# Designing a nanobody against a TetR-like protein

The target was a TetR-like C-terminal domain-containing protein from Actinomycetota.

Target sequence: RAGGDALRAVAAAYRDYARRHPGRYPAAQRSPDADDPDHVAASDRAVGAIYAILRGYGLDGDDAVDATRTLRSALHGFLALESAGGFGLPRDVDRSYDRLVAGLDVAFRSWPREG

Starting nanobody, numbered sequentially along the chain: QVQLVESGGGLAQAGGSLRLSCAASGRTFGISLMAWFRQPPGKEREFVAAGLVSTGTTYYADSVKGRFTISRDNAKNTVYLQMNSLKPEDTAVYYCAAVVFFGSSGELFGIYWGQGTQVTVSS

All structures and effects on binding here are a model's predictions, not measurements.

## The CDR loops and the target's aromatic patch

Candidate 1 was Ser32Asn + Ala50Tyr + Phe101Val. Ser32 and Ala50 only grazed the target, while Phe101 in CDR3 lay against target Ala13, Tyr14 and Tyr17. The mutant was predicted to bind far less avidly than the starting design, which remained the reference. No reliable pose emerged, so the loss could not be traced to particular contacts.

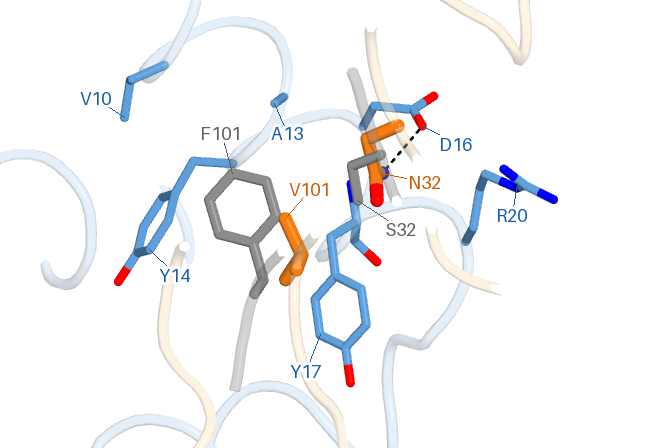
Phe101Val and Ser32Asn near target Ala13, Tyr14, Tyr17 and Arg20, with old side chains gray, new ones orange and target residues blue. Here and below, any dashes link polar atoms that lie close in one sampled model; only those that persist from model to model count as bonds in the text.

Candidate 2 was Leu52Ile + Gly103Tyr + Leu108Trp. Leu52 in CDR2 contacted target Ala13 and Asp16, Gly103 made a backbone hydrogen bond to target Tyr17, and Leu108 hardly reached the surface. Stronger binding was predicted, and this became the reference. In a shifted pose, Ile52 added target Ala12, Tyr103 met target Tyr17 and Gln29, and Trp108 settled against target Tyr14, Leu71, Arg72 and Leu75. The two aromatics plausibly buried surface that the smaller residues had left open.

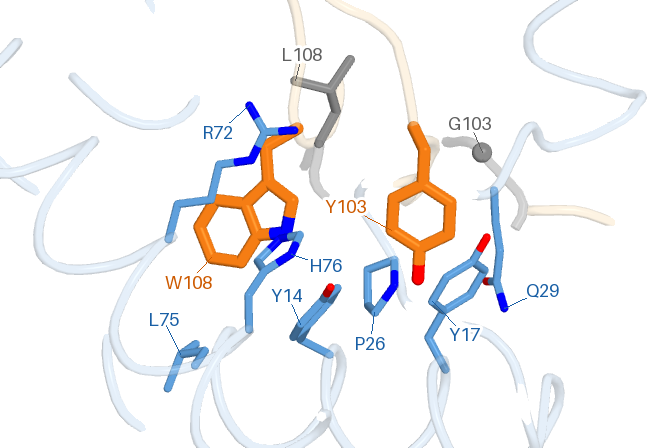
Leu108Trp and Gly103Tyr near target Tyr14, Tyr17, Gln29, Arg72 and Leu75.

Candidate 3 was Ser32Arg + Leu33Val + Phe102Tyr. Only Leu33, in CDR1, had been firmly engaged, covering target Ala9, Val10 and Ala13. Binding was expected to fall sharply relative to the reference. The model found no convincing pose, although a shorter valine might have struggled to reach those small side chains.

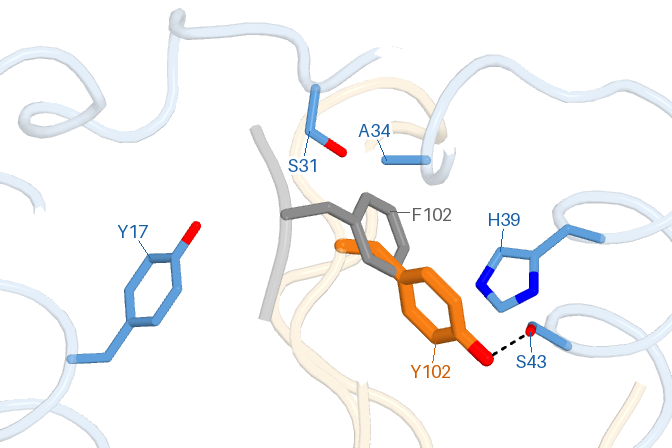
Phe102Tyr near target Tyr17, Ser31, His39 and Ser43.

Candidate 4 was Gly30Gln + Ser32Met + Trp108Leu + Ile111Trp. Gly30 and Ser32 made little or no contact, Trp108 occupied its site by target Leu71, and Ile111 touched target Ala49. The complex was predicted to be less tight than the reference. Met32 and Trp111 gained packing and Gln30 stayed clear, but Leu108 merely brushed target Ala28. The added contacts apparently could not compensate for vacating the tryptophan's site.

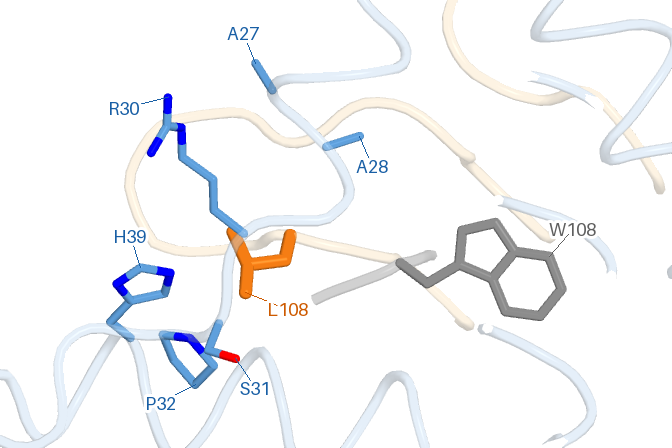
Trp108Leu near target Ala28, Arg30 and Ser31, with the old binder laid onto the new pose.

Candidate 5 was Tyr59Leu + Phe102Leu. Tyr59 in CDR2 spanned target Arg8, Ala9 and Ala12, whereas Phe102 had no stable partner. This form performed worse than the reference in the prediction. Leu102 found target His39, but Leu59 lost target Ala12, perhaps because it covered less of the helix than a ring did.

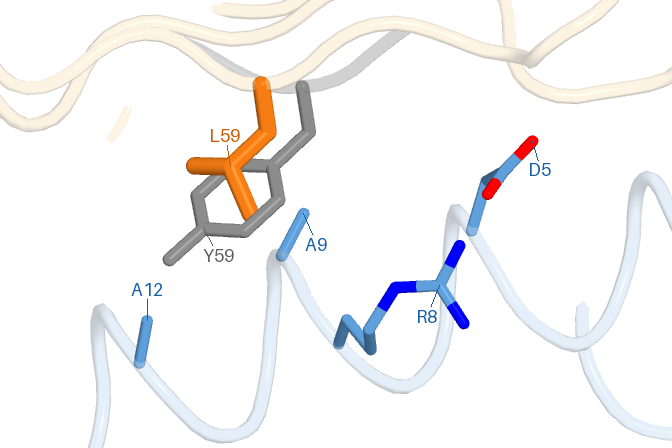
Tyr59Leu near target Asp5, Arg8, Ala9 and Ala12.

## CDR3 and the surface around target Arg45 and Arg72

Candidate 6 was Ser105Ile + Phe109Leu + Gly110Glu + Ile111Phe. Ser105 was unengaged, Phe109 contacted target Val10 and Ile50, Gly110 skimmed target Ala46, and Ile111 rested on target Ala49. The computed outcome was positive for binding, making this the reference. The pose shifted, and Glu110 formed a salt bridge with target Arg45. Ile105 met target Ala28 and hydrogen-bonded through its backbone to target Arg72, while Leu109 and Phe111 kept target Ile50 and Ala49, respectively. Charge pairing and added packing could both have helped.

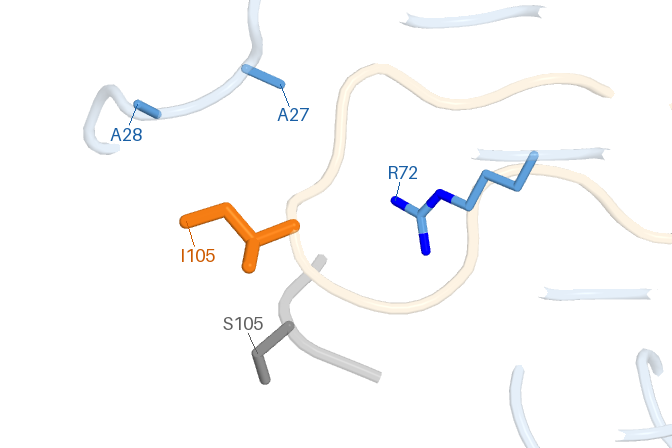
Ser105Ile near target Ala27, Ala28 and Arg72.

Candidate 7 was Phe101Val + Tyr103Phe + Trp108Leu + Phe111Val. These four aromatics covered much of the site, including target Tyr14, Tyr17, Ala49 and Leu71, and Tyr103 hydrogen-bonded to the backbone of target His21. The mutant was predicted to bind far less avidly than the reference. It had no dependable pose, probably because so much hydrophobic surface was removed at once.

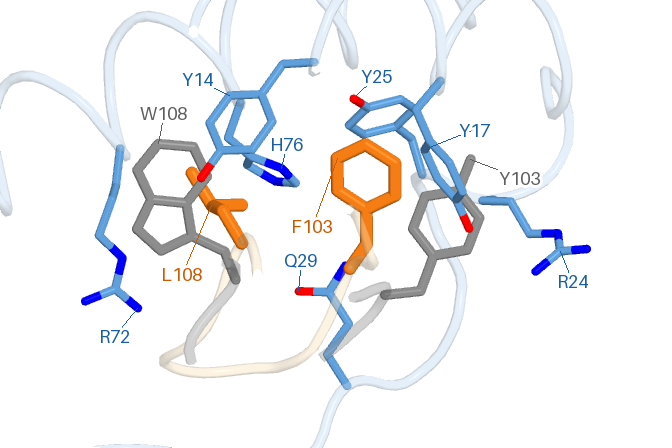
Tyr103Phe and Trp108Leu near target Tyr14, Tyr17, Arg24 and Arg72.

## Polar contacts in CDR2 and CDR3

Candidate 8 was Ser54Asp + Ser104Pro. Ser54 hydrogen-bonded to target Asp16 and leaned on target Arg20, while the Ser104 backbone bonded to target Arg72. Much weaker binding than the reference was predicted. Asp54 placed a negative charge beside target Asp16, Pro104 lost the backbone bond, and Tyr103 parted from target Tyr17 and His21. Charge repulsion and a constrained loop were both plausible causes.

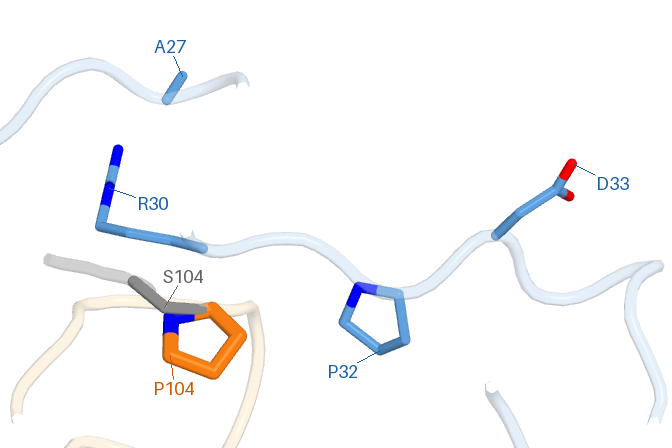
Ser104Pro near target Ala27, Arg30, Pro32 and Asp33.

Candidate 9 was Thr55Asn + Glu107Lys. Thr55 lightly touched target Asp16, and Glu107 was similarly marginal at target Arg72. Binding was expected to increase, and the pair was carried into a new reference. Asn55 remained peripheral, Lys107 lay against target Ala42, and Tyr103 lost its hydrogen bond to target His21. These modest changes did not clearly explain the gain.

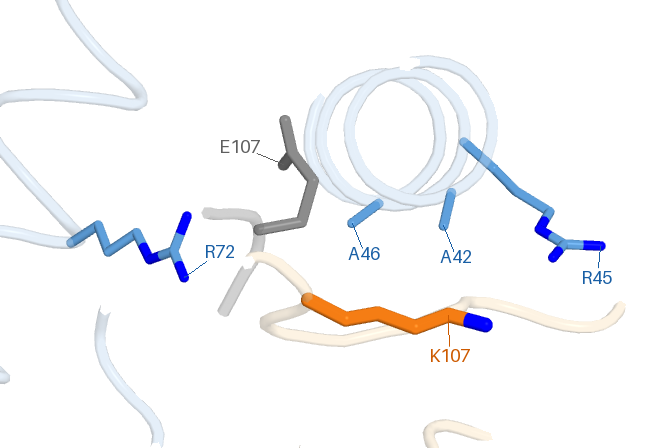
Glu107Lys near target Ala42, Arg45, Ala46 and Arg72.

## Side-chain size and shape around target Tyr14 and Tyr17

Candidate 10 was Ala50Ile + Tyr103His. Ala50 sat just within reach of target Ala9, and Tyr103 packed against target Tyr17, Arg24 and Ala28. The modelled complex was far less tight than the reference. His103 made hydrogen bonds but lost packing on target Arg24 and Ala28. Ile50 took up target Ala9 as Leu33 lost it, suggesting crowding, which would also fit the earlier Ala50Tyr result.

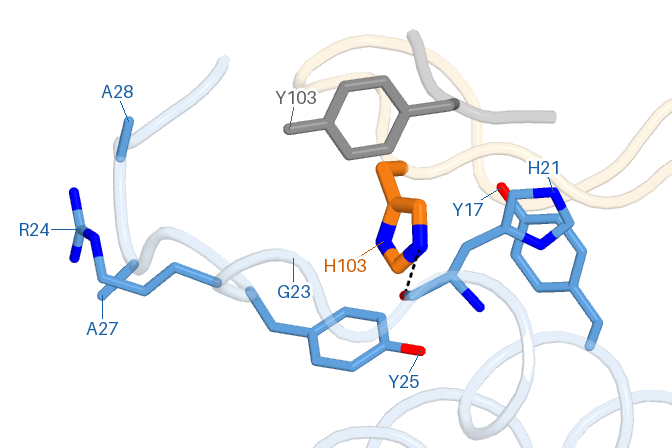
Tyr103His near target Tyr17, His21, Arg24 and Ala28.

Candidate 11 was Phe101Leu + Tyr103Trp + Ser104Gly. Phe101 and Tyr103 both contacted target Tyr17, while Ser104 now only grazed target Ala28. Predicted performance was worse than the reference. Leu101 kept the phenylalanine's partners and Gly104 stayed marginal, but Trp103 moved away to target Ala42. The larger ring may not have fitted the tyrosine's site.

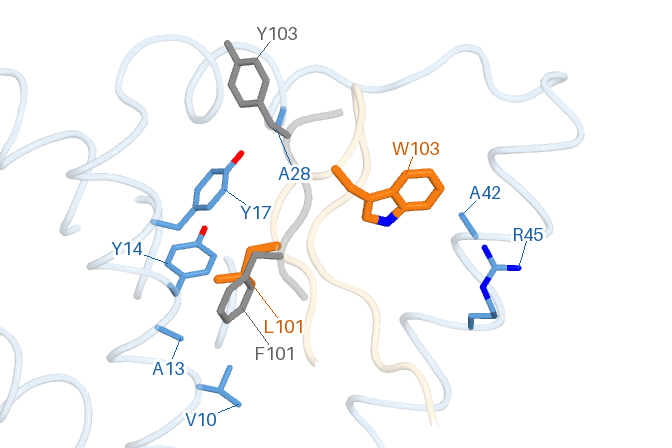
Tyr103Trp and Phe101Leu near target Ala13, Tyr14, Tyr17 and Ala42.

Candidate 12 was Phe101Asp + Phe102Leu + Ser104Gly + Leu109Met. Phe101 lay in the aromatic patch and Leu109 on target Ile50, with the other two barely involved. The computed outcome was strongly negative for binding relative to the reference. Asp101 retained only target Tyr17, Met109 moved to target Val10, Ala13 and Tyr14, and Leu102 and Gly104 were unengaged. A carboxylate was probably costly on this nonpolar surface.

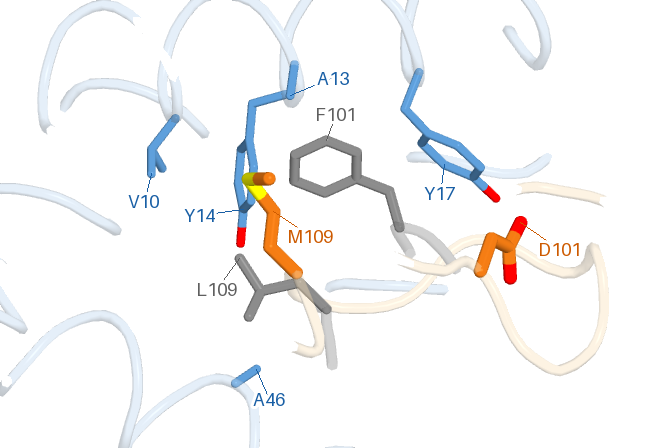
Phe101Asp and Leu109Met near target Val10, Ala13, Tyr14 and Tyr17, with the old binder laid onto the new pose.

Candidate 13 was Ile105Pro + Trp108Met. Ile105 by now just brushed target Ala28, whereas Trp108 hydrogen-bonded to target Tyr14 and packed against it and target Ile50, Leu71 and Arg72. The mutant was predicted to bind less avidly than the reference. Pro105 stayed peripheral, and Met108 lost the hydrogen bond along with target Ile50 and Leu71. Like leucine, methionine seemed too small to replace the indole.

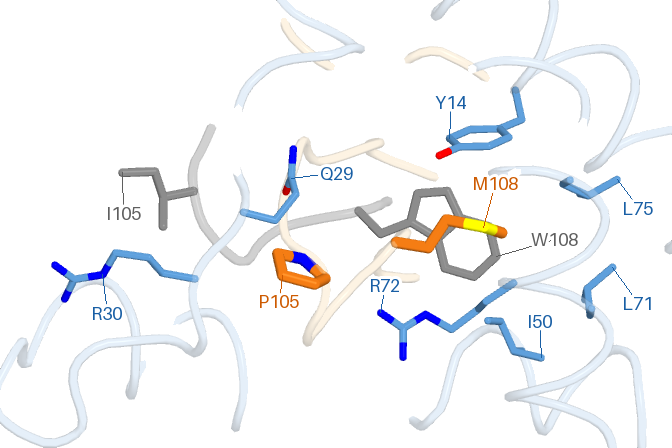
Trp108Met and Ile105Pro near target Tyr14, Arg30, Ile50, Leu71 and Arg72.

## The helical face from target Arg8 to Tyr17

Candidate 14 was Leu33Gln + Phe101Tyr + Gly106Lys. Leu33 and Phe101 together covered target Ala9, Val10, Ala13, Tyr14 and Tyr17, while Gly106 made only glancing contacts. Binding was predicted to be much weaker than with the reference. Gln33 lost target Val10, Tyr101 kept its packing and hydrogen-bonded to that valine's backbone, and Lys106 hardly engaged. Burying polar groups may have cost more than the new bonding repaid.

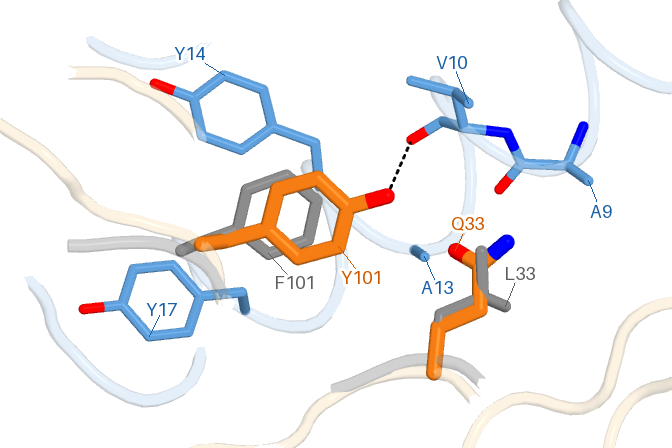
Phe101Tyr and Leu33Gln near target Ala9, Val10, Ala13 and Tyr14, with the old binder laid onto the new pose.

Candidate 15 was Tyr59Leu + Phe101Gln + Ser104Glu + Leu109Gln. Tyr59 rested on target Arg8 and Ala9, Phe101 and Leu109 held their hydrophobic sites, and Ser104 was peripheral. Binding was expected to drop steeply from the reference. No credible pose was obtained, consistent with glutamines being poorly suited to those nonpolar sites.

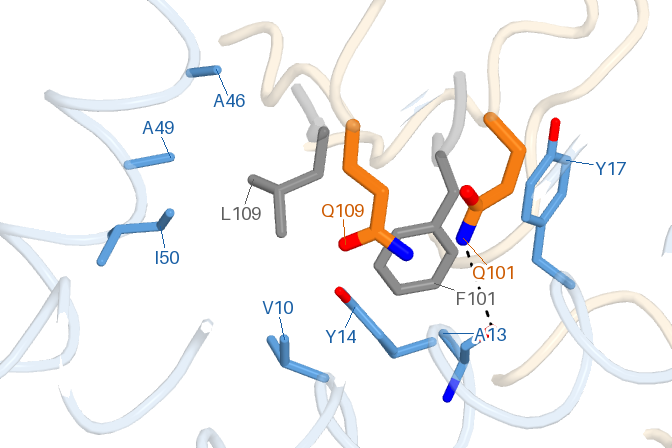
Phe101Gln and Leu109Gln near target Ala13, Tyr14, Tyr17 and Ile50.

Candidate 16 was Ile52Ala + Tyr59Phe + Phe101Ile + Tyr103Val. Ile52 covered target Ala12 and Ala13, Tyr59 lay on target Arg8 and Ala9, and Phe101 and Tyr103 shared target Tyr17. The predicted complex was far less tight than the reference. Phe59 and Ile101 kept their predecessors' partners, but Ala52 lost contact and Val103 gave up target Arg24 and Ala28 for target Tyr25. Staying hydrophobic was apparently insufficient without enough reach.

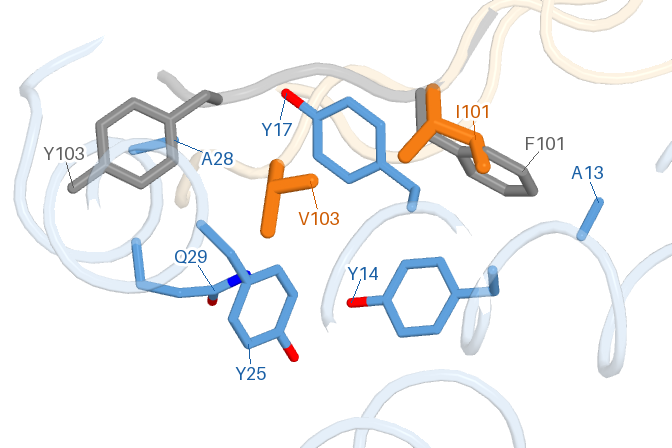
Tyr103Val and Phe101Ile near target Ala13, Tyr14, Tyr17 and Tyr25, with the old binder laid onto the new pose.

## What the target asks of a binder

The best design was candidate 9, which retained the mutations of candidates 2 and 6. It was predicted to bind far better than the starting nanobody, with moderate confidence in the interface.

Final sequence: QVQLVESGGGLAQAGGSLRLSCAASGRTFGISLMAWFRQPPGKEREFVAAGIVSNGTTYYADSVKGRFTISRDNAKNTVYLQMNSLKPEDTAVYYCAAVVFFYSIGKWLEFYWGQGTQVTVSS

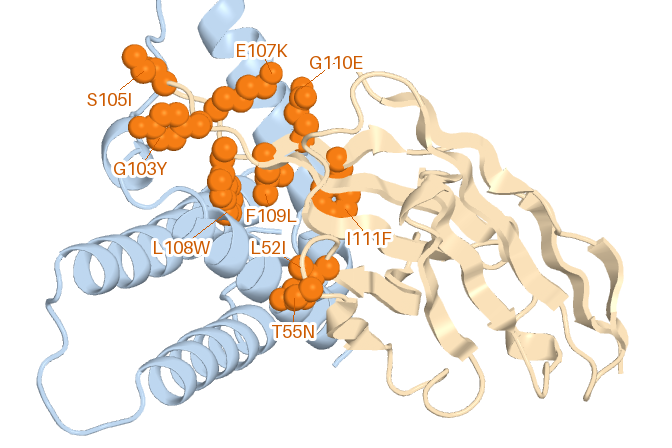
The final complex, with the target pale blue, the binder pale orange and side chains that differ from the start as orange spheres.

Because mutations always came in groups, each positional preference is an inference. The predictions favored an aromatic core in CDR3: Phe101 on target Ala13, Tyr14 and Tyr17, Tyr103 on target Tyr17, Arg24 and Ala28, and Trp108 among target Tyr14, Ile50, Leu71 and Arg72. Every candidate that replaced one of these three fared worse, even when the replacement was another aromatic.

Around that core, they favored nonpolar side chains long enough to reach an alanine-rich surface, namely binder Leu33, Ile52, Leu109 and Phe111, with Tyr59 along target Arg8 and Ala9. The preferred polar partners were Ser54 for target Asp16 and Glu110 for target Arg45. The predictions argued against polar residues at binder positions 33, 101 and 109, bulk at 50, an acid at 54, and proline at 104 or 105.